Student: A tyrosine on one of the target's loops sits in the middle of this site, with the nanobody's CDR3 gathered around it. The target is a polyketide cyclase from Actinomycetes, possibly just one domain of it.

Target sequence: MTVRRPFAVVARLLADPSRYSEWAIDYFTSPVAKVDVSTYRVSTPPGDRRFRVDADVDRGTFDLYLAPLDGPFSYPIPIRVLHNGEGADVIFTVTREPELSDEDWRLSLLSLENELNALKRLLES

Starting nanobody: QVQLVESGGGSVQAGGSLRLSCAASGNIRGIYKMGWFRQGPGKEREGVASIVIVDGRTYYTDSVKGRFTISQDNAKNTIYLQMNSLKPEDTAMYFCAGRVITVLLIRDGGEAVYWGRGTQVTVSS

Co-folded model of the target and the binder:
């Protein structure tokens, strides 16, 4: 997804875990609250989650991690930001779980597109 | 924060018709699929009909095809089940369900399905 804002502006927003509830609105159903140096808490449809963003703003790399309150963090969910002229490209990489139906996969990609469009609107406002 | 409220249940003679409604409220943005389930006396809960909210695709269990029609009014966040040519075998508690489908939820490994409290349908011979 191309954003008509400088790389630094896009990377700064994605480095702040508290800003994710402003655009990832299909999943984050409450404000994201800080609970320690690197860990946040947020409400989601299946319940509250611990949330982390492992960010390198200079490289434009953002690895998202989710966990139930009493469980381990997920595998990383990668976001990458690339320079594109005076703007930036945001790349959200997803892998399809083997048991996921074609319909559920398609609908999950539709949800992601809606959330990424919300991110674009937030950044370009 | 999601509420699903069913209405339109009741008693009817065989061959009659009923229309069920399910109004969704609260934080429903992640719900991309809704449907109707039923549970008859001494039976397991079974799927009846479902609709993909974003594109209107519908699915029916074989025992209701040609007799039941699922539809939606997205302005009211409501789905309907038009039940025609009712049979005594259709007697059950009917439940509305809404399924959350997002990329982050799938990666989370969680499942989120919201359920209504149900509405009774009784078909007398």

Tutor: That is the target's Tyr27, numbering sequentially along each chain rather than by an antibody scheme. All structures and binding effects here are model predictions, not experimental findings. Each design is compared with the parent, the best so far.

Student: Take the binder's CDR2: Asp55 to Arg, Arg57 to Asn and Tyr59 to Leu. Asp55 forms a salt bridge with target Arg106, Arg57 lies near that same charge, and Tyr59 hydrogen-bonds to target Glu103.

Tutor: The design ranks far worse, with no reliable placement on the target. Facing Arg106 with another arginine and removing the tyrosine hydroxyl could both hurt, but their effects cannot be separated.

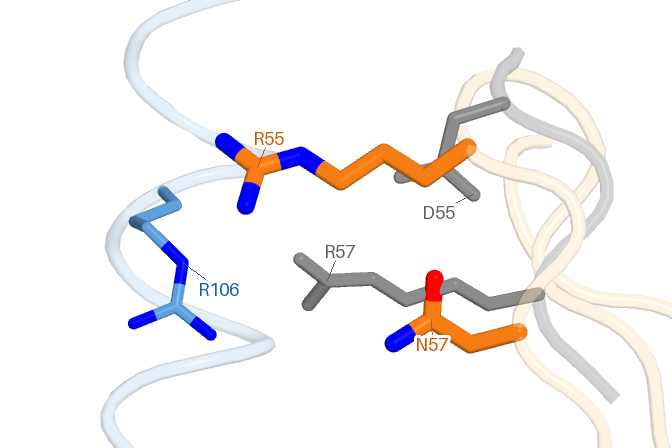
Binder Asp55 to Arg and Arg57 to Asn near Arg106, with old side chains gray, new ones orange and target residues blue. These views use one predicted model apiece and draw its polar contacts as dashes; the discussion ignores those that don't recur across predictions.

Student: What about Asn27 to Thr with Thr102 to Phe? They rest against target Thr29 and Asp26, respectively.

Tutor: Far worse again, and the binding mode is uncertain. A phenyl ring may fit poorly beside the charged Asp26, though either edit could be responsible.

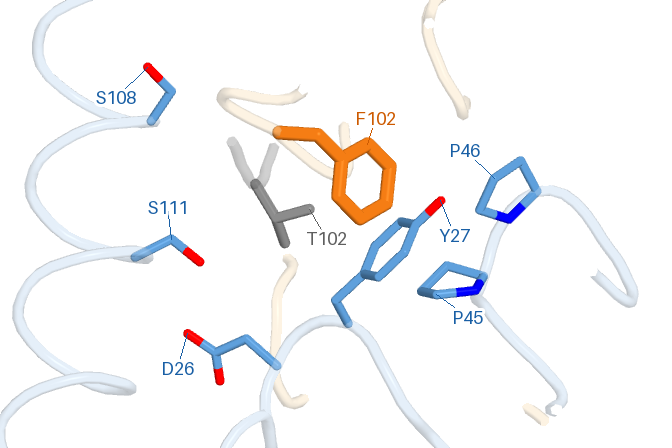
Binder Thr102 to Phe, with target Asp26, Tyr27 and Ser111.

Student: In CDR3, Val103 touches target Val94, Ser108 and Leu112. How does Val103 to Ile fare?

Tutor: It ranks about the same. Isoleucine also reaches target Phe92, so an extra methyl group seems to fit without helping.

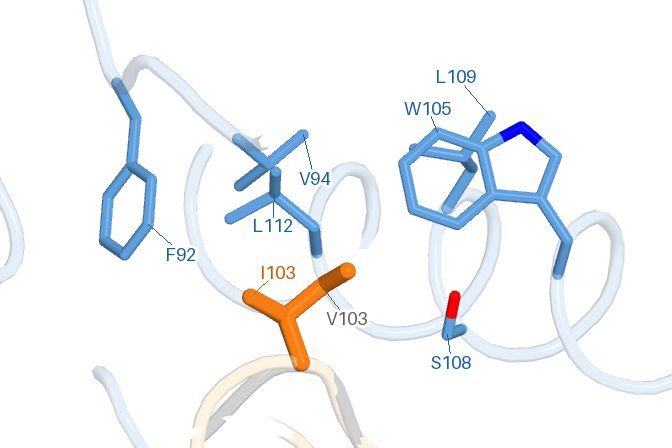
Binder Val103 to Ile, with target Phe92, Val94, Ser108 and Leu112.

Student: And Tyr32 to Thr in CDR1? The tyrosine hydrogen-bonds to target Asp26 and Asn114 and lies against Leu107, Leu110 and Ser111.

Tutor: The ranking hardly moves. Threonine only grazes Leu107, while binder Ile101 and Thr102 pick up contacts. The tyrosine looks dispensable, however well connected.

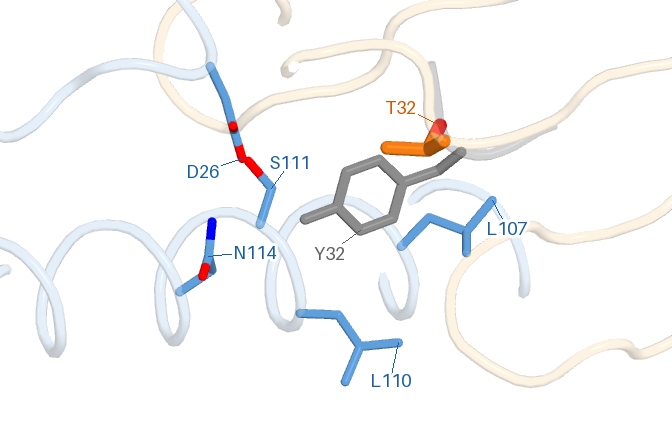
Binder Tyr32 to Thr, with target Asp26, Leu107 and Asn114.

Student: Val52, in CDR2, sits on target Leu107. What does Val52 to Tyr do?

Tutor: That ranks worse. The ring adds contact with target Glu103, but binder Lys33 loses its salt bridges to both Glu103 and Asp104. The added bulk probably disturbs that charge pairing.

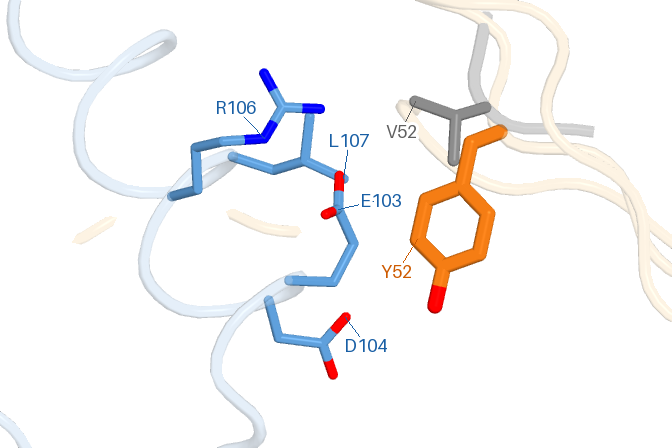
Binder Val52 to Tyr, with target Glu103, Asp104 and Leu107.

Student: Consider Gly30 to Asp, Arg107 to Glu and Gly110 to Leu. Gly30 brushes target Asp26, Arg107 leans on target Ile77, and Gly110 has no lasting partner.

Tutor: Together they rank far worse and yield no dependable pose. An acid beside Asp26, a reversed charge and the loss of flexible glycines are all plausible causes.

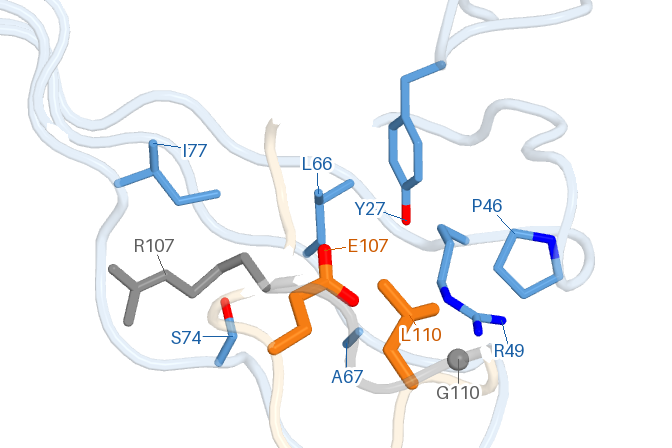
Binder Arg107 to Glu and Gly110 to Leu, with target Pro46, Arg49 and Ile77.

Student: Leu104, in CDR3, nestles among target Tyr27, Phe28, Leu66 and Ile77. What comes of Leu104 to Met?

Tutor: It ranks better and becomes the parent. Methionine gives up Ile77 but reaches Ala24 and Phe92, and binder Arg107 gains a hydrogen bond to the backbone of target Tyr75. A longer nonpolar side chain likely fills this hydrophobic pocket more fully.

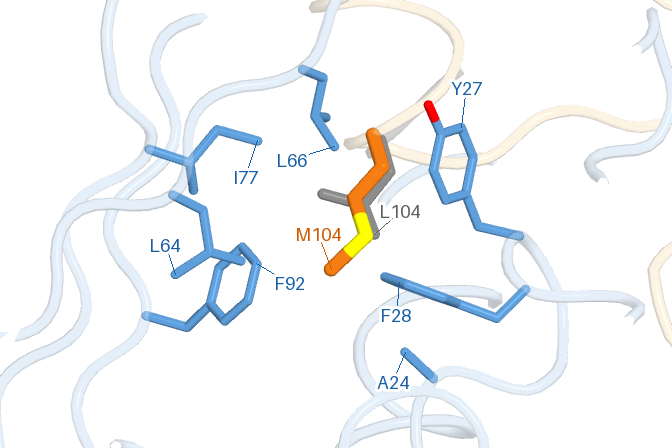
Binder Leu104 to Met, with target Ala24, Tyr27, Phe28 and Phe92.

Student: How about Arg29 to Asn in CDR1, where the arginine touches target Ile25?

Tutor: This ranks better too, and is carried forward. Asparagine touches the same Ile25, so the contacts do not explain the gain.

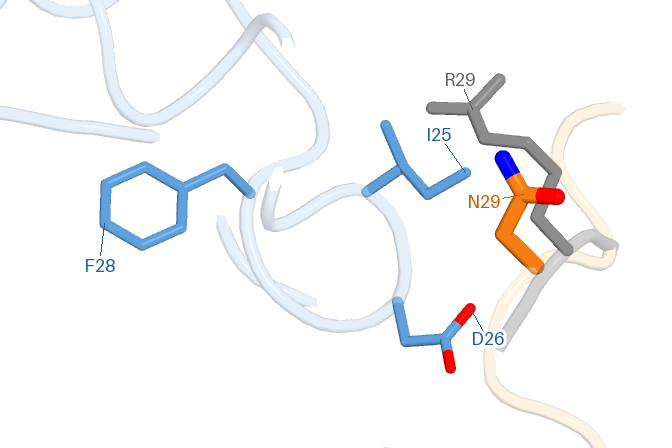
Binder Arg29 to Asn, with target Ile25, Asp26 and Phe28.

Student: Suppose Tyr32 to Arg comes with Val103 to Ala. Tyr32 still hydrogen-bonds to target Asp26 and Asn114, and Val103 meets Val94, Ser108 and Leu112.

Tutor: The pair ranks better, making a new parent. Arg32 forms a salt bridge with Asp26 and lies along target Leu107 and Ser111, while Ala103 keeps only Leu112. Binder Asn29 also hydrogen-bonds to the backbone of target Ile25. Charge pairing is a plausible benefit, but neither edit is tested alone.

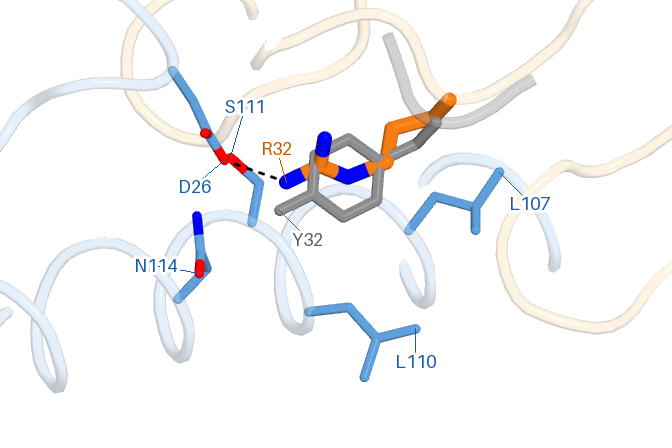
Binder Tyr32 to Arg, with target Asp26, Leu107 and Ser111.

Student: Then Asn27 to Ser with Tyr114 to Pro? Asn27 contacts target Thr29, and Tyr114, late in CDR3, contacts target Pro45.

Tutor: The design ranks worse. Serine holds on to Thr29, but proline loses steady contact with the target. That loss, or proline's constraint on the backbone, may be the cost, though serine could contribute.

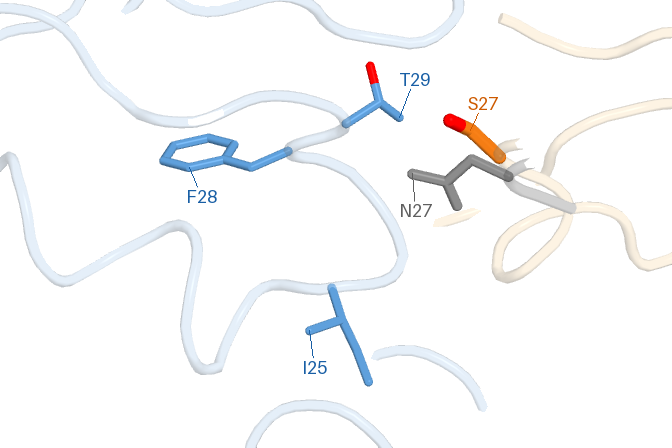
Binder Asn27 to Ser, with target Ile25, Phe28 and Thr29.

Student: Arg99 makes a salt bridge with target Asp104. What happens with Arg99 to Lys?

Tutor: It ranks level with the parent, so arginine stays. Lysine makes the same bridge, suggesting that either positive side chain serves.

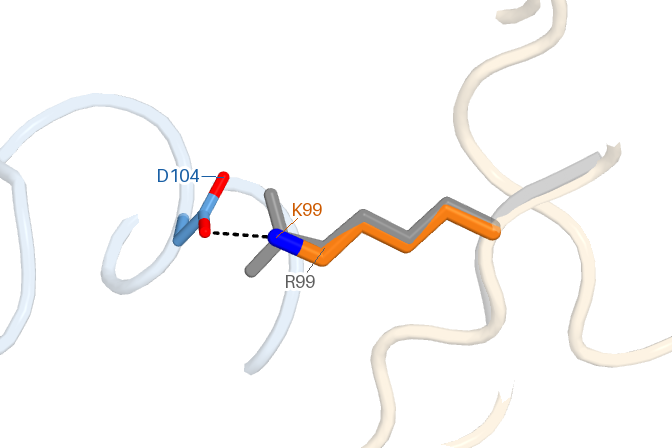
Binder Arg99 to Lys, with target Asp104.

Student: What of Val100 to Phe, Met104 to Phe and Tyr114 to His? Val100 and Tyr114 both touch target Pro45, while Met104 contacts Ala24, Tyr27, Phe28 and Phe92.

Tutor: This design ranks better, and all three edits pass to the parent. Phe104 keeps those pocket contacts and adds target Leu64, Ile77 and Glu115. Phe100 stays on Pro45, His114 hydrogen-bonds to that proline's backbone, and the backbone of binder Ala103 bonds to target Ser111. A ring probably suits the aromatic pocket, but the credit belongs to the set.

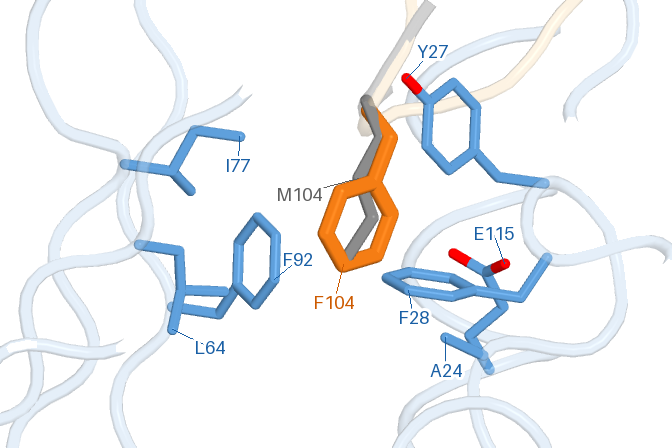
Binder Met104 to Phe, with target Tyr27, Phe28, Leu64 and Phe92.

Student: And Asp55 to Asn alone, where the aspartate pairs with target Arg106?

Tutor: The rank is essentially unchanged, and the parent stands. Asparagine has no stable partner, so that salt bridge seems to add little predicted affinity. A neutral residue is tolerated, which need not hold for the earlier arginine.

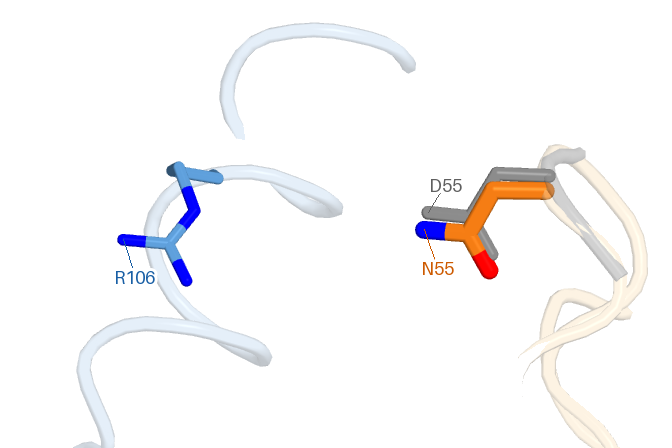
Binder Asp55 to Asn, with target Arg106.

Student: Take Phe100 to Ile with Phe104 to Asn. Phe100 covers target Pro45, and Phe104 occupies the pocket.

Tutor: That ranks far worse. Isoleucine still meets Pro45, but asparagine retains only target Tyr27, and the hydrogen bond from binder Ala103 to target Ser111 disappears. A small polar group in a greasy pocket is the likelier culprit, although the edits come together.

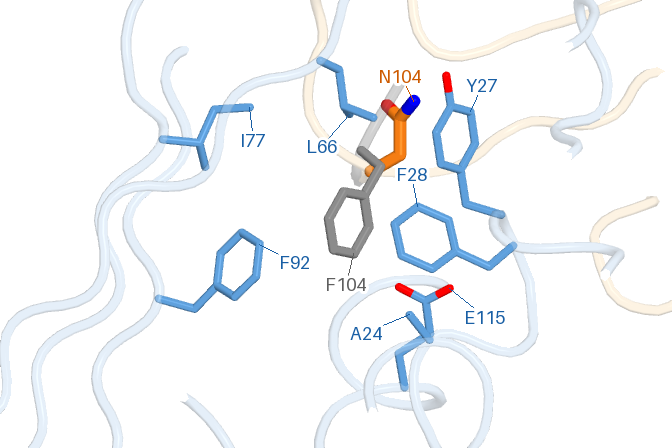
Binder Phe104 to Asn, with target Tyr27, Phe28, Ile77 and Phe92.

Student: How do Gly30 to Tyr and Ala103 to Tyr fare? Gly30 skims target Asp26, while Ala103 touches Leu112 and bonds through its backbone to Ser111.

Tutor: They rank far worse. Tyr30 hydrogen-bonds to Asp26, and Tyr103 reaches target Val94, Thr95, Trp105 and Ser108. Yet the nanobody shifts, and its Arg32 leaves Asp26 for target Glu103 and Asp104. The rings may win their contacts by pushing the binder out of position.

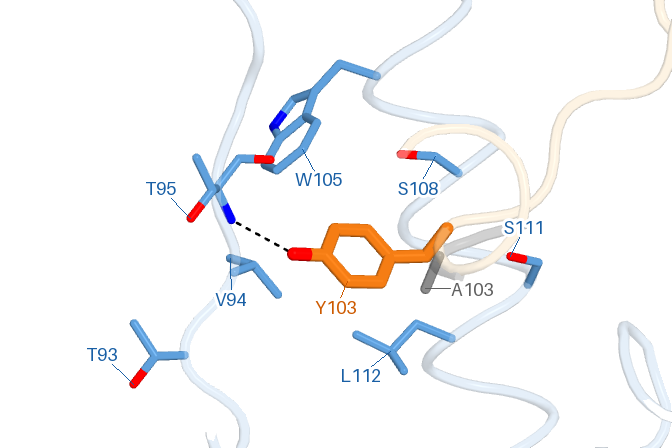
Binder Ala103 to Tyr, with target Val94, Thr95, Trp105 and Ser108.

Student: What about Leu105 to Tyr, Ile106 to Val and Gly110 to Asn? Leu105 lies against target Tyr27 and Pro46, Ile106 against Trp105 and Ser108, and Gly110 just brushes Pro46 and Arg49.

Tutor: The result ranks far worse. Tyr105 scarcely meets Tyr27, Val106 moves to target Leu100, and Asn110 settles on Pro46. Binder Arg107 also loses target Ser74 and Tyr75. CDR3 appears to fit less snugly, with no single edit clearly to blame.

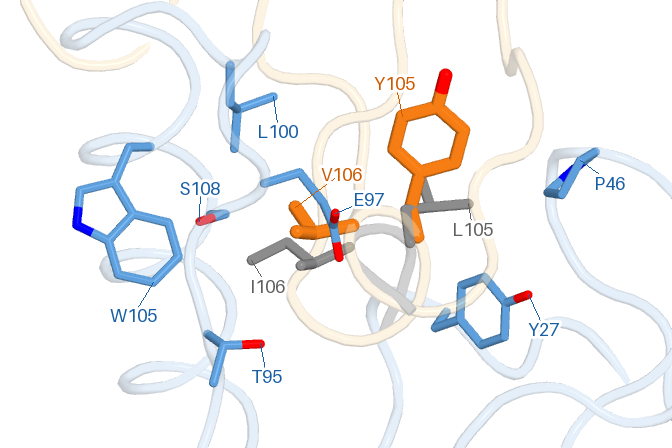
Binder Leu105 to Tyr and Ile106 to Val, with target Tyr27, Pro46, Leu100 and Trp105.

Student: Which design comes out on top?

Tutor: The one carrying Arg29 to Asn, Tyr32 to Arg, Val100 to Phe, Val103 to Ala, Leu104 to Phe and Tyr114 to His. It ranks far better than the start, with a confidently predicted interface.

Its sequence: QVQLVESGGGSVQAGGSLRLSCAASGNINGIRKMGWFRQGPGKEREGVASIVIVDGRTYYTDSVKGRFTISQDNAKNTIYLQMNSLKPEDTAMYFCAGRFITAFLIRDGGEAVHWGRGTQVTVSS

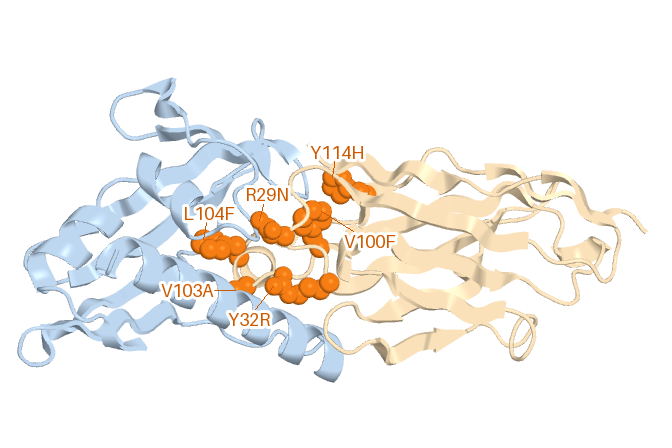
The final complex, with the target pale blue, the binder pale orange and side chains that differ from the start as orange spheres.

Student: So what does this target want from a binder?

Tutor: The predictions chiefly favor a large nonpolar side chain at binder position 104, in the pocket lined by target Tyr27, Phe28 and Phe92. Methionine improves on leucine, and phenylalanine appears in the best design. Around it, that design has a small residue at 103, aliphatic ones at 105 and 106, and Phe100 and His114 against target Pro45. Binder Asp108 hydrogen-bonds to Tyr27 and pairs with target Arg49, though it is never varied.

The favored design also meets the target's acids with positive charges: Arg32 at Asp26, Lys33 at Glu103 and Asp104, and arginine or lysine at 99 for Asp104. Asparagine is preferred to arginine at binder position 29, while the charge at 55 seems optional.

The predictions argue against bulk at binder position 52 and, less directly because those edits come in groups, against a small polar residue at 104, large rings at 102, 103 or 105, proline at 114, and replacing the glycines at 30 and 110.